A tryptophan in a surface loop, flanked by an aspartate and a proline, marks this site on a bacterial glutaredoxin. The binder is an antibody Fv. Every structure and change in binding described here is computed by a model that judges predicted interfaces, and none is measured.

Target: MTDDSQARIAQLVKENEVLLFMKGTPLFPQCGFSSKAISILDHLGVDYGTVDVLQDQGIRQGIKQFSDWPTIPQLYVKGEFVGGSDIMMEMYEAGELHTLFAKGAAA

Starting design: VH: EVQLVESGAEVKKPGSSVKVSCKASGYTDTDAYIHWVRQAPGQGLEWMGGIDLEDGQAYYAQKFQGRVTITADESTSTAYMELSSLRSEDTAVYYCARSEEDGFIRLEVWGQGTTVTVSS VL: QSALTQPASVSGSLGQSVTISCTGTSSDVGRFGGFSWYQQHPGKAPNLMIYETTRASGVSNRFSGSKSGNTASLTISGLQAEDEADYYCSSRNRSSKNVFGGGTKLTVL

Folding the sequences together gives this model.
Amino acid sequence: MTDDSQARIAQLVKENEVLLFMKGTPLFPQCGFSSKAISILDHLGVDYGTVDVLQDQGIRQGIKQFSDWPTIPQLYVKGEFVGGSDIMMEMYEAGELHTLFAKGAAA
Amino acid sequence: EVQLVESGAEVKKPGSSVKVSCKASGYTDTDAYIHWVRQAPGQGLEWMGGIDLEDGQAYYAQKFQGRVTITADESTSTAYMELSSLRSEDTAVYYCARSEEDGFIRLEVWGQGTTVTVSS
Amino acid sequence: QSALTQPASVSGSLGQSVTISCTGTSSDVGRFGGFSWYQQHPGKAPNLMIYETTRASGVSNRFSGSKSGNTASLTISGLQAEDEADYYCSSRNRSSKNVFGGGTKLTVL
């Protein structure tokens, strides 16, 4: 167990208002679920950062521990874990994800 | 084309432990999870936990936290579930099942089940 | 206790349609992602039928899945005798990672 991955992840989610941990990049997603997550964010037109967990095994293992969530992708908004692609799609269809991003504008 | 083969039936005494194996064969992807699901006679399916085969991290249902240990040996494509401090209500069929990481609840491949009987 | 509520049993006549519901029972559970459906015949391992709204490979088009809010539905049309089985939904949430409903016994009359 390394504290380095947890500290690094904490800094990443603090530094980025919207951050997606994914397999691959927005241009070249490496799994269908990461691709779905990107499509949702792009459709909503929000600015977001990404971390390609395939390039950093410490982050890949660490992010699952950090959130206590076993799968990739993982979305963070203002440092709070929101969910993976399945939760993102559910929230998107319910209008809740749009509301979450709009709330950030008021703050 | 992926198949899961579980170890054979077990008869155990209360207070002992059981360790069930689940060997994957055929072409496999390293981004897979092996899940353990049990079913007591006449009862429903109960998810016990699972393990990410790539990083070895295990995740447990709260009910089983502290009594179940799930491990994997990547070199043999085998996952293990060990349940300790057995009681008669642990009598059940224990299934392993495989999912892709992102399809966590999509258990596409199931083992044949391992019957564990706990009796004095 | 299950966070996913299913009716204990449903029945339908040969050739008719039946729908089995699966509802999340808490605010946390009700915001989880998609649902999966499994069929289990006596003495057999469960078999994946539907994930989200997609049929698993080899599953008859008589089986369809849908979702509205935190309730998923499995519909079986053109009921056949072999459809008599137990049916389980599953989903995930932040606290449980994975959860099964209590199961529904389908009787074909």

Numbering is sequential along each chain. Antibody residues are labelled heavy or light, and all others are the target's. At the start, light R92 and light R94 lie against that tryptophan, W69, while heavy-chain aromatics gather around P70 and heavy-chain acids pair with K23, R60 and K64. Each mutant is made from, and compared with, the best design so far, called the reference.

The first mutant, Y to L at heavy position 59 with R to I at light position 31, underperforms in silico. It gives up a ring against P70 and a salt bridge to E96. Either could matter, but the complex cannot be modelled reliably.

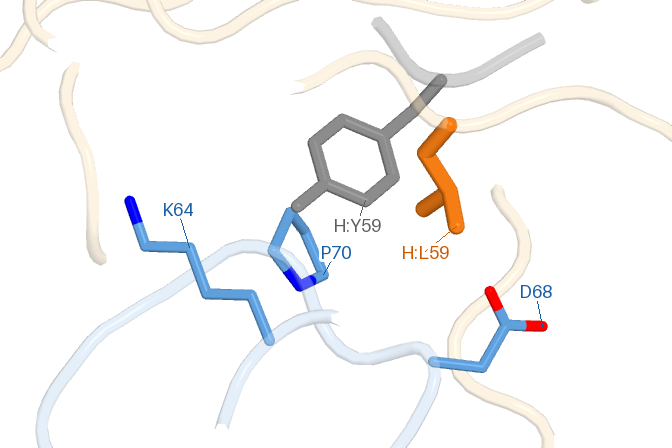
Y to L at heavy position 59, with the old side chain gray, the new one orange and target K64, D68 and P70 blue. Throughout, dashed lines are the polar contacts of just the one model drawn; the discussion ignores those that don't recur across predictions.

Combining Y to W at heavy position 59, D to W at heavy position 102 and R to L at light position 94 is predicted to diminish binding. The original residues touch P70, F33 and W69, respectively. Two tryptophans may crowd the interface, though without a dependable structure that is a guess.

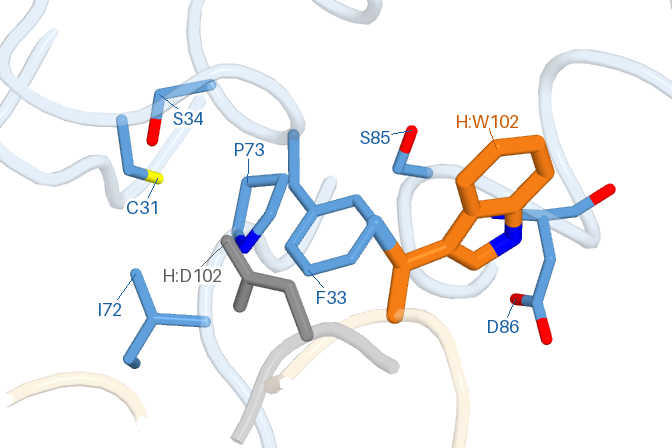
D to W at heavy position 102, with target residues including C31, F33 and I72.

G to R at light position 30 is expected to help greatly, and this mutant becomes the reference. Neither residue holds a steady target contact. Elsewhere, heavy Y59 gains packing on D68 while some polar links to K23 and K64 disappear, so the contacts do not explain the gain. Replacing glycine may restrain the loop, or the added charge may suit the acidic patch around E90 and E96.

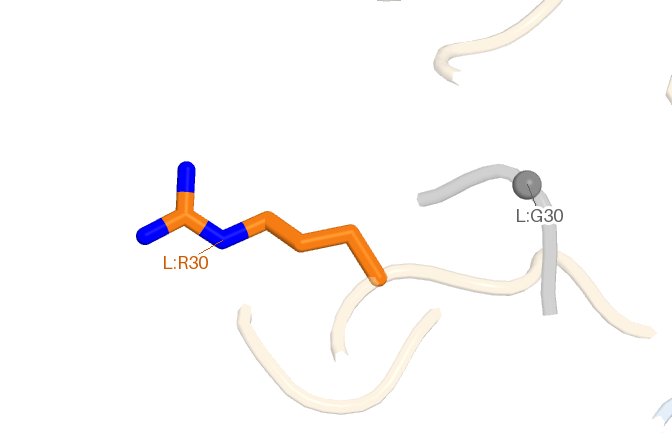
G to R at light position 30, with the old binder laid onto the new pose and no target residue close enough to draw.

With Q to I at heavy position 57, S to N at light position 95 and K to R at light position 97, the Fv is expected to be a much weaker binder. Heavy position 57 shifts from Q65 to Q61, and light position 95 stays out of steady contact. Light R97 keeps the salt bridge to D68 but lacks the lysine's hydrogen bond to its backbone. Heavy Y59 also leaves D68, suggesting a looser hold on this loop.

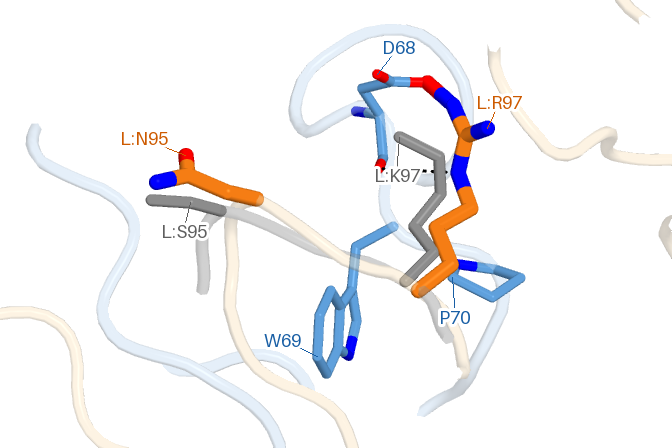
K to R at light position 97 and S to N at light position 95, with target D68, W69 and P70.

On its own, K to R at light position 97 is expected to hurt. The contacts offer no clear reason, since arginine retains both polar links to D68 and the contact with P70, losing only the packing against D68.

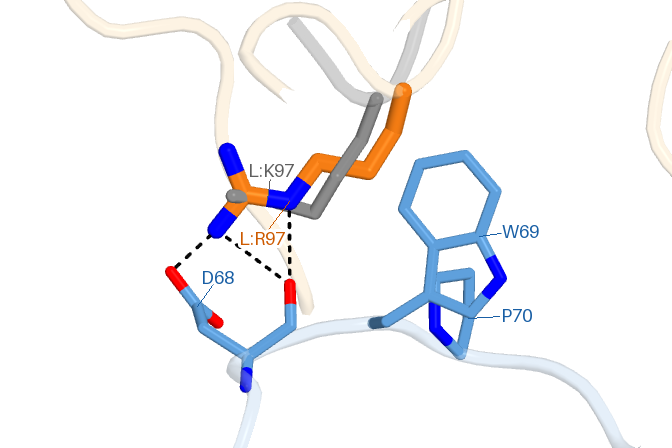
K to R at light position 97, beside target D68, W69 and P70.

Pairing Q to S at heavy position 57 with Y to W at heavy position 59 leaves predicted binding about the same, so the reference stays. Serine gives up Q65, while tryptophan leaves D68 and spreads over K64, W69 and P70. The effects may cancel, or both may be small.

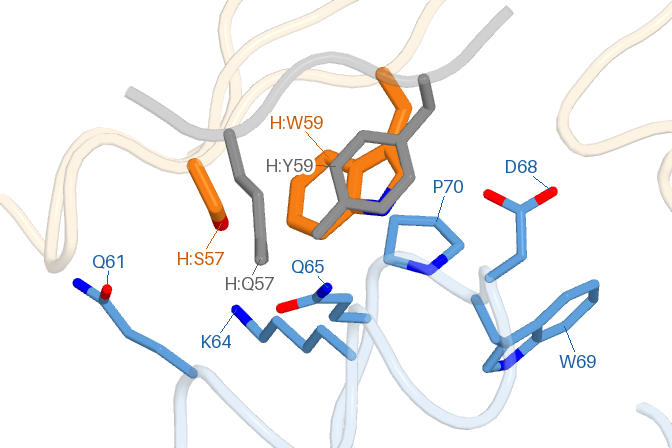
Y to W at heavy position 59 and Q to S at heavy position 57, with target K64, Q65, W69 and P70.

F to H at light position 32 together with R to Y at light position 92 underperforms badly in silico, and no trustworthy complex emerges. Light F32 only grazes I87 and E90, whereas light R92 rests on W69, hydrogen-bonds to T71 and pairs with D86. Losing the arginine therefore seems the likelier cause.

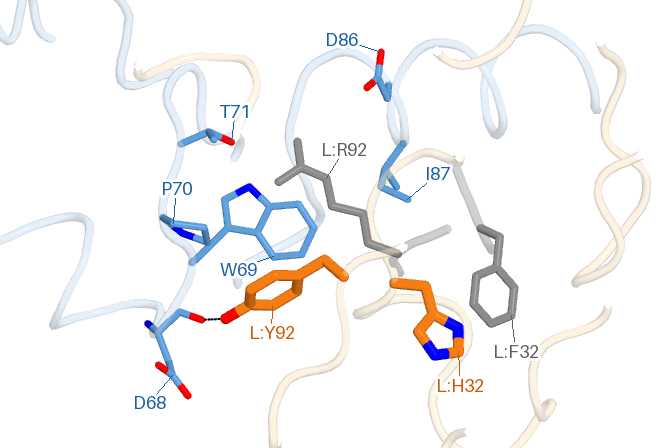
R to Y at light position 92 and F to H at light position 32, with target W69, T71, D86 and I87.

S to R at light position 96 makes no appreciable difference in silico and is not kept. Both side chains merely brush W69, and the new charge finds no partner.

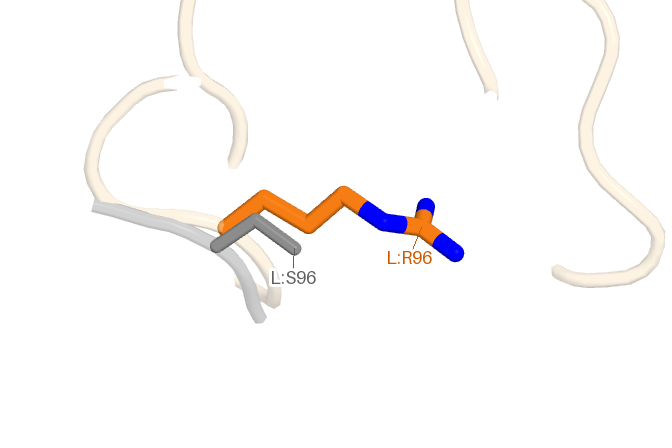
S to R at light position 96, with no target residue near enough to show.

Q to I at heavy position 57, now alone, is predicted to be neutral and is also set aside. Isoleucine keeps the contact with Q65 and adds Q61, so the amide appears dispensable. This mutation is unlikely to account by itself for the large loss in the earlier triple mutant.

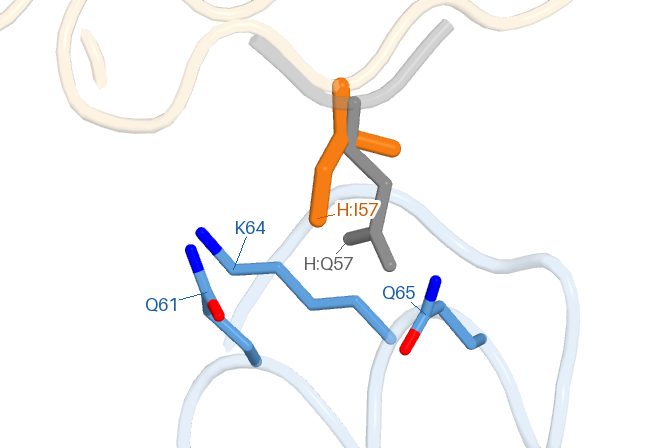
Q to I at heavy position 57, near target Q61, K64 and Q65.

Changing E to Q at heavy position 101 and R to F at light position 94 is predicted to diminish binding. Glutamine has nearly the shape of glutamate but no charge, and the salt bridges to K23 and R60 vanish. Phenylalanine still touches F81 but loses V82 and the hydrogen bond to the F81 backbone. Both mutations may contribute.

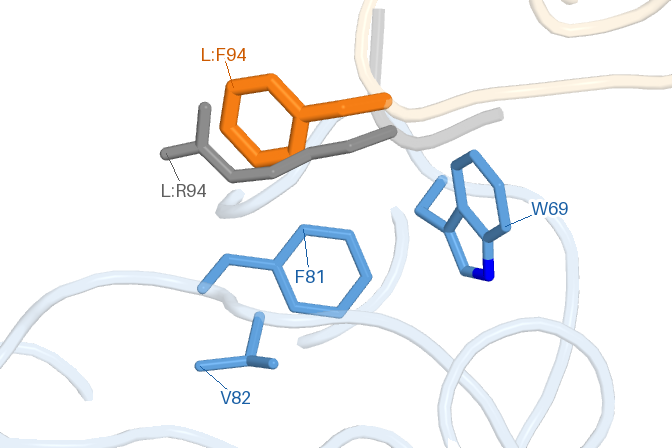
R to F at light position 94, with target W69, F81 and V82.

The mutant carrying Y to S at heavy position 59 and F to R at heavy position 104 is expected to be a far weaker binder. Its placement is uncertain, but in the reference both rings press against P70. Aromatic faces pack well on proline, and neither a small serine nor a charged arginine is likely to reproduce that fit.

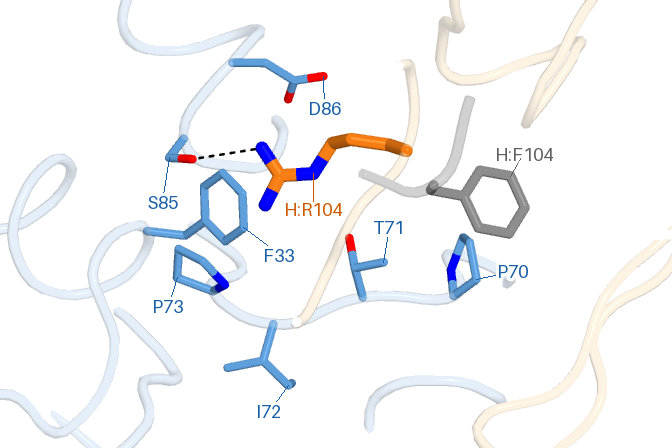
F to R at heavy position 104, with target residues including F33, P70, T71 and I72.

F to R at heavy position 104 returns alongside Y to S at heavy position 33 and R to N at light position 94, and the set is expected to hurt severely. The replaced residues cover P70, T71, F81 and V82, with heavy Y33 hydrogen-bonding to the P70 backbone. Again two rings near the proline are removed and no reliable binding mode is found, though no single mutation can be blamed.

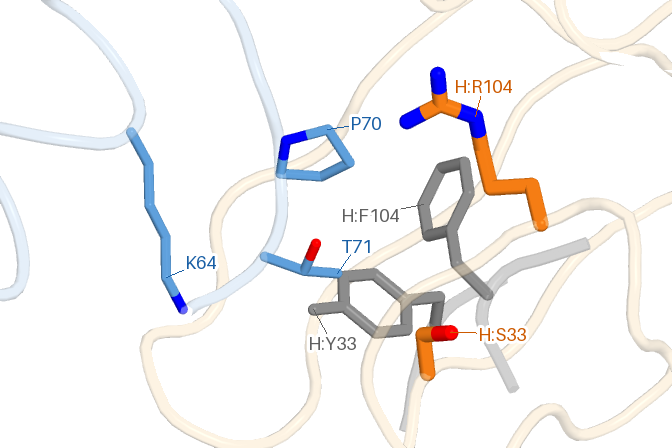
F to R at heavy position 104 and Y to S at heavy position 33, with target K64, P70 and T71.

E to H at heavy position 54 plus R to L at light position 94 outperforms the reference in silico, and both mutations are carried forward. Leucine gives up the hydrogen bond to F81 but nestles against W69, F81 and V82, a nonpolar patch that plausibly suits it. Histidine drops the salt bridge to R60, which heavy D31 takes up, while heavy Y33 and heavy E101 gain links to K64. The credit cannot be divided between the two mutations.

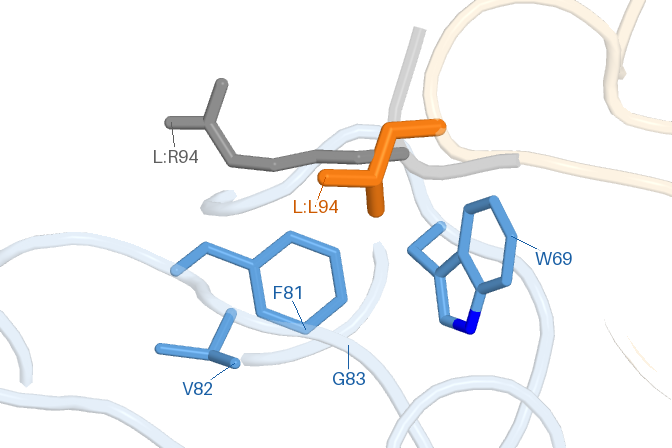
R to L at light position 94, with target W69, F81, V82 and G83.

Next, G to I at heavy position 103, E to D at light position 52 and R to M at light position 92 together underperform in silico. Isoleucine gains packing on F33, and methionine stays on W69 but loses the polar links to T71 and D86. The shorter light D52 loses a salt bridge to K36 and sits near the like charge of D86. The added packing apparently cannot cover these costs.

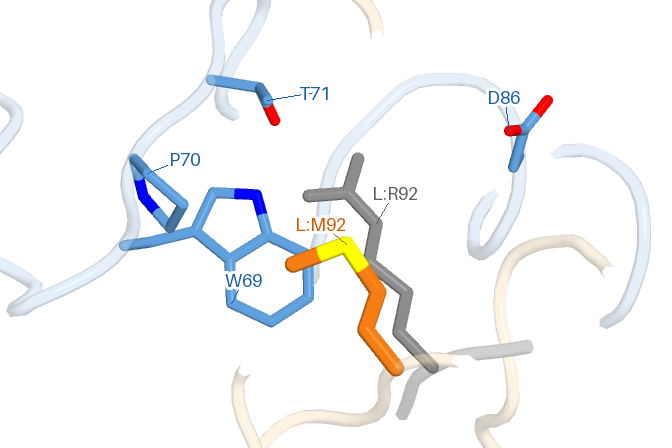
R to M at light position 92, with target W69, P70, T71 and D86.

A mutant with D to F at heavy position 55, V to P at light position 29 and K to R at light position 97 is predicted to boost binding and becomes the reference. Phenylalanine lies along both R60 and Q61, where aspartate reaches only Q61. Proline makes no steady contact but may stiffen its loop. Light R97 keeps the D68 salt bridge, adds a hydrogen bond to that backbone and reaches W69, while heavy D102 gains a hold on I72. Since the same arginine underperforms alone, the gain probably comes from its companions or depends on the altered surroundings.

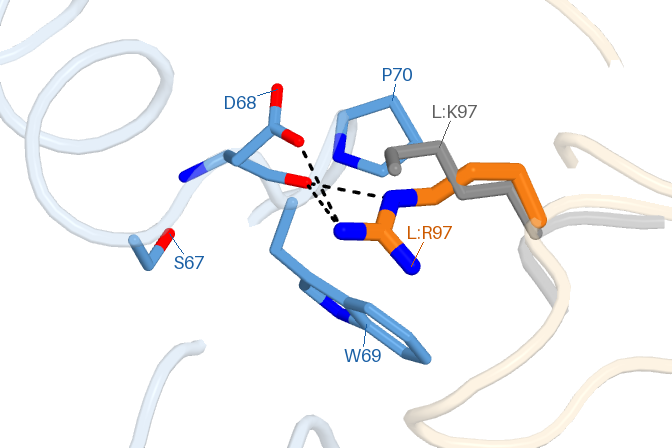
K to R at light position 97, with target S67, D68, W69 and P70.

D to S at heavy position 31 with R to Y at light position 92 is expected to hurt greatly. Their respective salt bridges to R60 and D86 become hydrogen bonds, and the link from light position 92 to T71 is lost. Tyrosine still lies on W69, suggesting that covering the tryptophan is not enough without the positive charge.

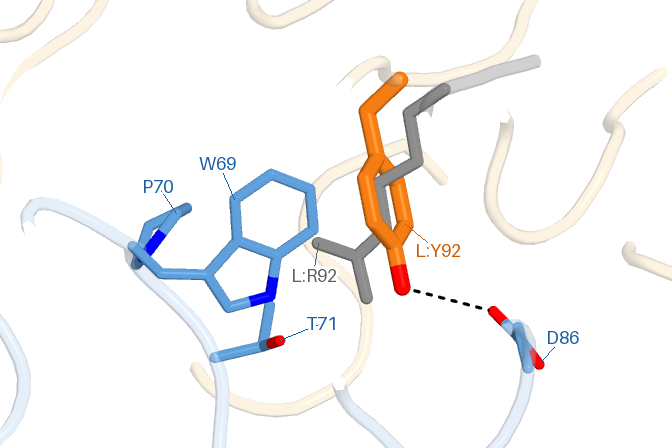
R to Y at light position 92, with target W69, P70, T71 and D86.

Mutating Y to F at heavy position 33, R to L at light position 30 and R to E at light position 97 is predicted to diminish binding sharply. Without its hydroxyl, the ring still touches P70 but cannot hydrogen-bond to K64 or the P70 backbone. Light E97 loses all steady contact, probably repelled by D68. Light L30 has no steady contact either, but it replaces an arginine that is expected to help.

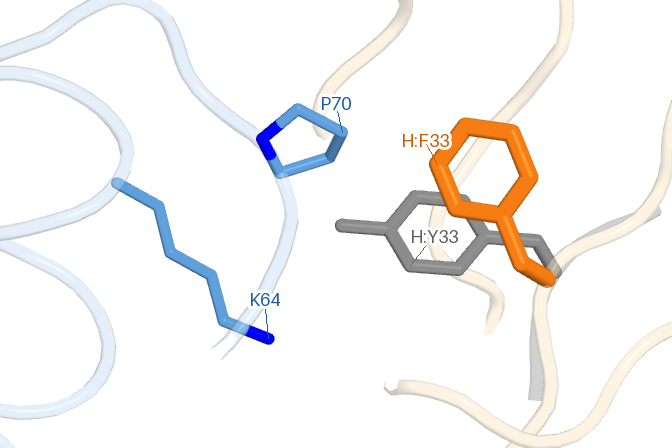
Y to F at heavy position 33, with target K64 and P70.

The best design overall carries heavy H54 and F55 with light P29, R30, L94 and R97. Its interface is modelled with confidence, and it is expected to be a far stronger binder than the starting design.

Final design: VH: EVQLVESGAEVKKPGSSVKVSCKASGYTDTDAYIHWVRQAPGQGLEWMGGIDLHFGQAYYAQKFQGRVTITADESTSTAYMELSSLRSEDTAVYYCARSEEDGFIRLEVWGQGTTVTVSS VL: QSALTQPASVSGSLGQSVTISCTGTSSDPRRFGGFSWYQQHPGKAPNLMIYETTRASGVSNRFSGSKSGNTASLTISGLQAEDEADYYCSSRNLSSRNVFGGGTKLTVL

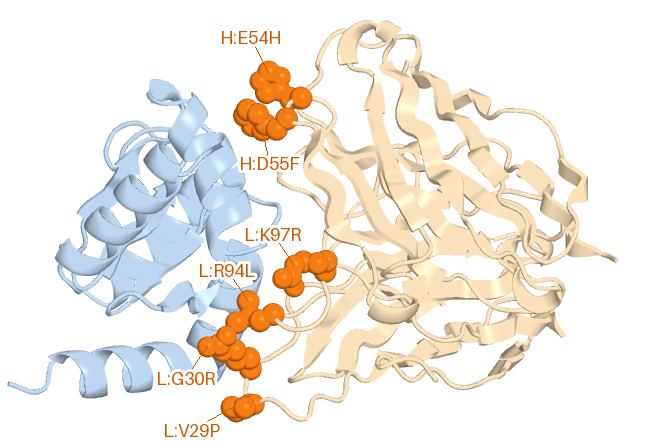
The whole final complex, with the target pale blue, the binder pale orange and side chains that differ from the start as orange spheres.

The predictions favor a binder that encloses the loop from D68 to T71 and matches the charges on either side. Around P70 they favor aromatic rings at heavy positions 33, 59 and 104, probably with a hydroxyl at the first. Acids at heavy positions 31, 52, 101 and 102 meet K23, R60 and K64, with heavy F55 packing alongside. On the light chain, they favor arginine at 92 to join W69, T71 and D86, leucine at 94 for the nonpolar patch, and a positive charge at 97 for D68. Light R30 gives the only gain traced to a single mutation, despite having no steady target contact.

The changes to avoid, inferred from combined mutations, are stripping the rings from around P70, replacing light R92, neutralizing heavy D31 or heavy E101, and bringing an acid close to D68 or D86.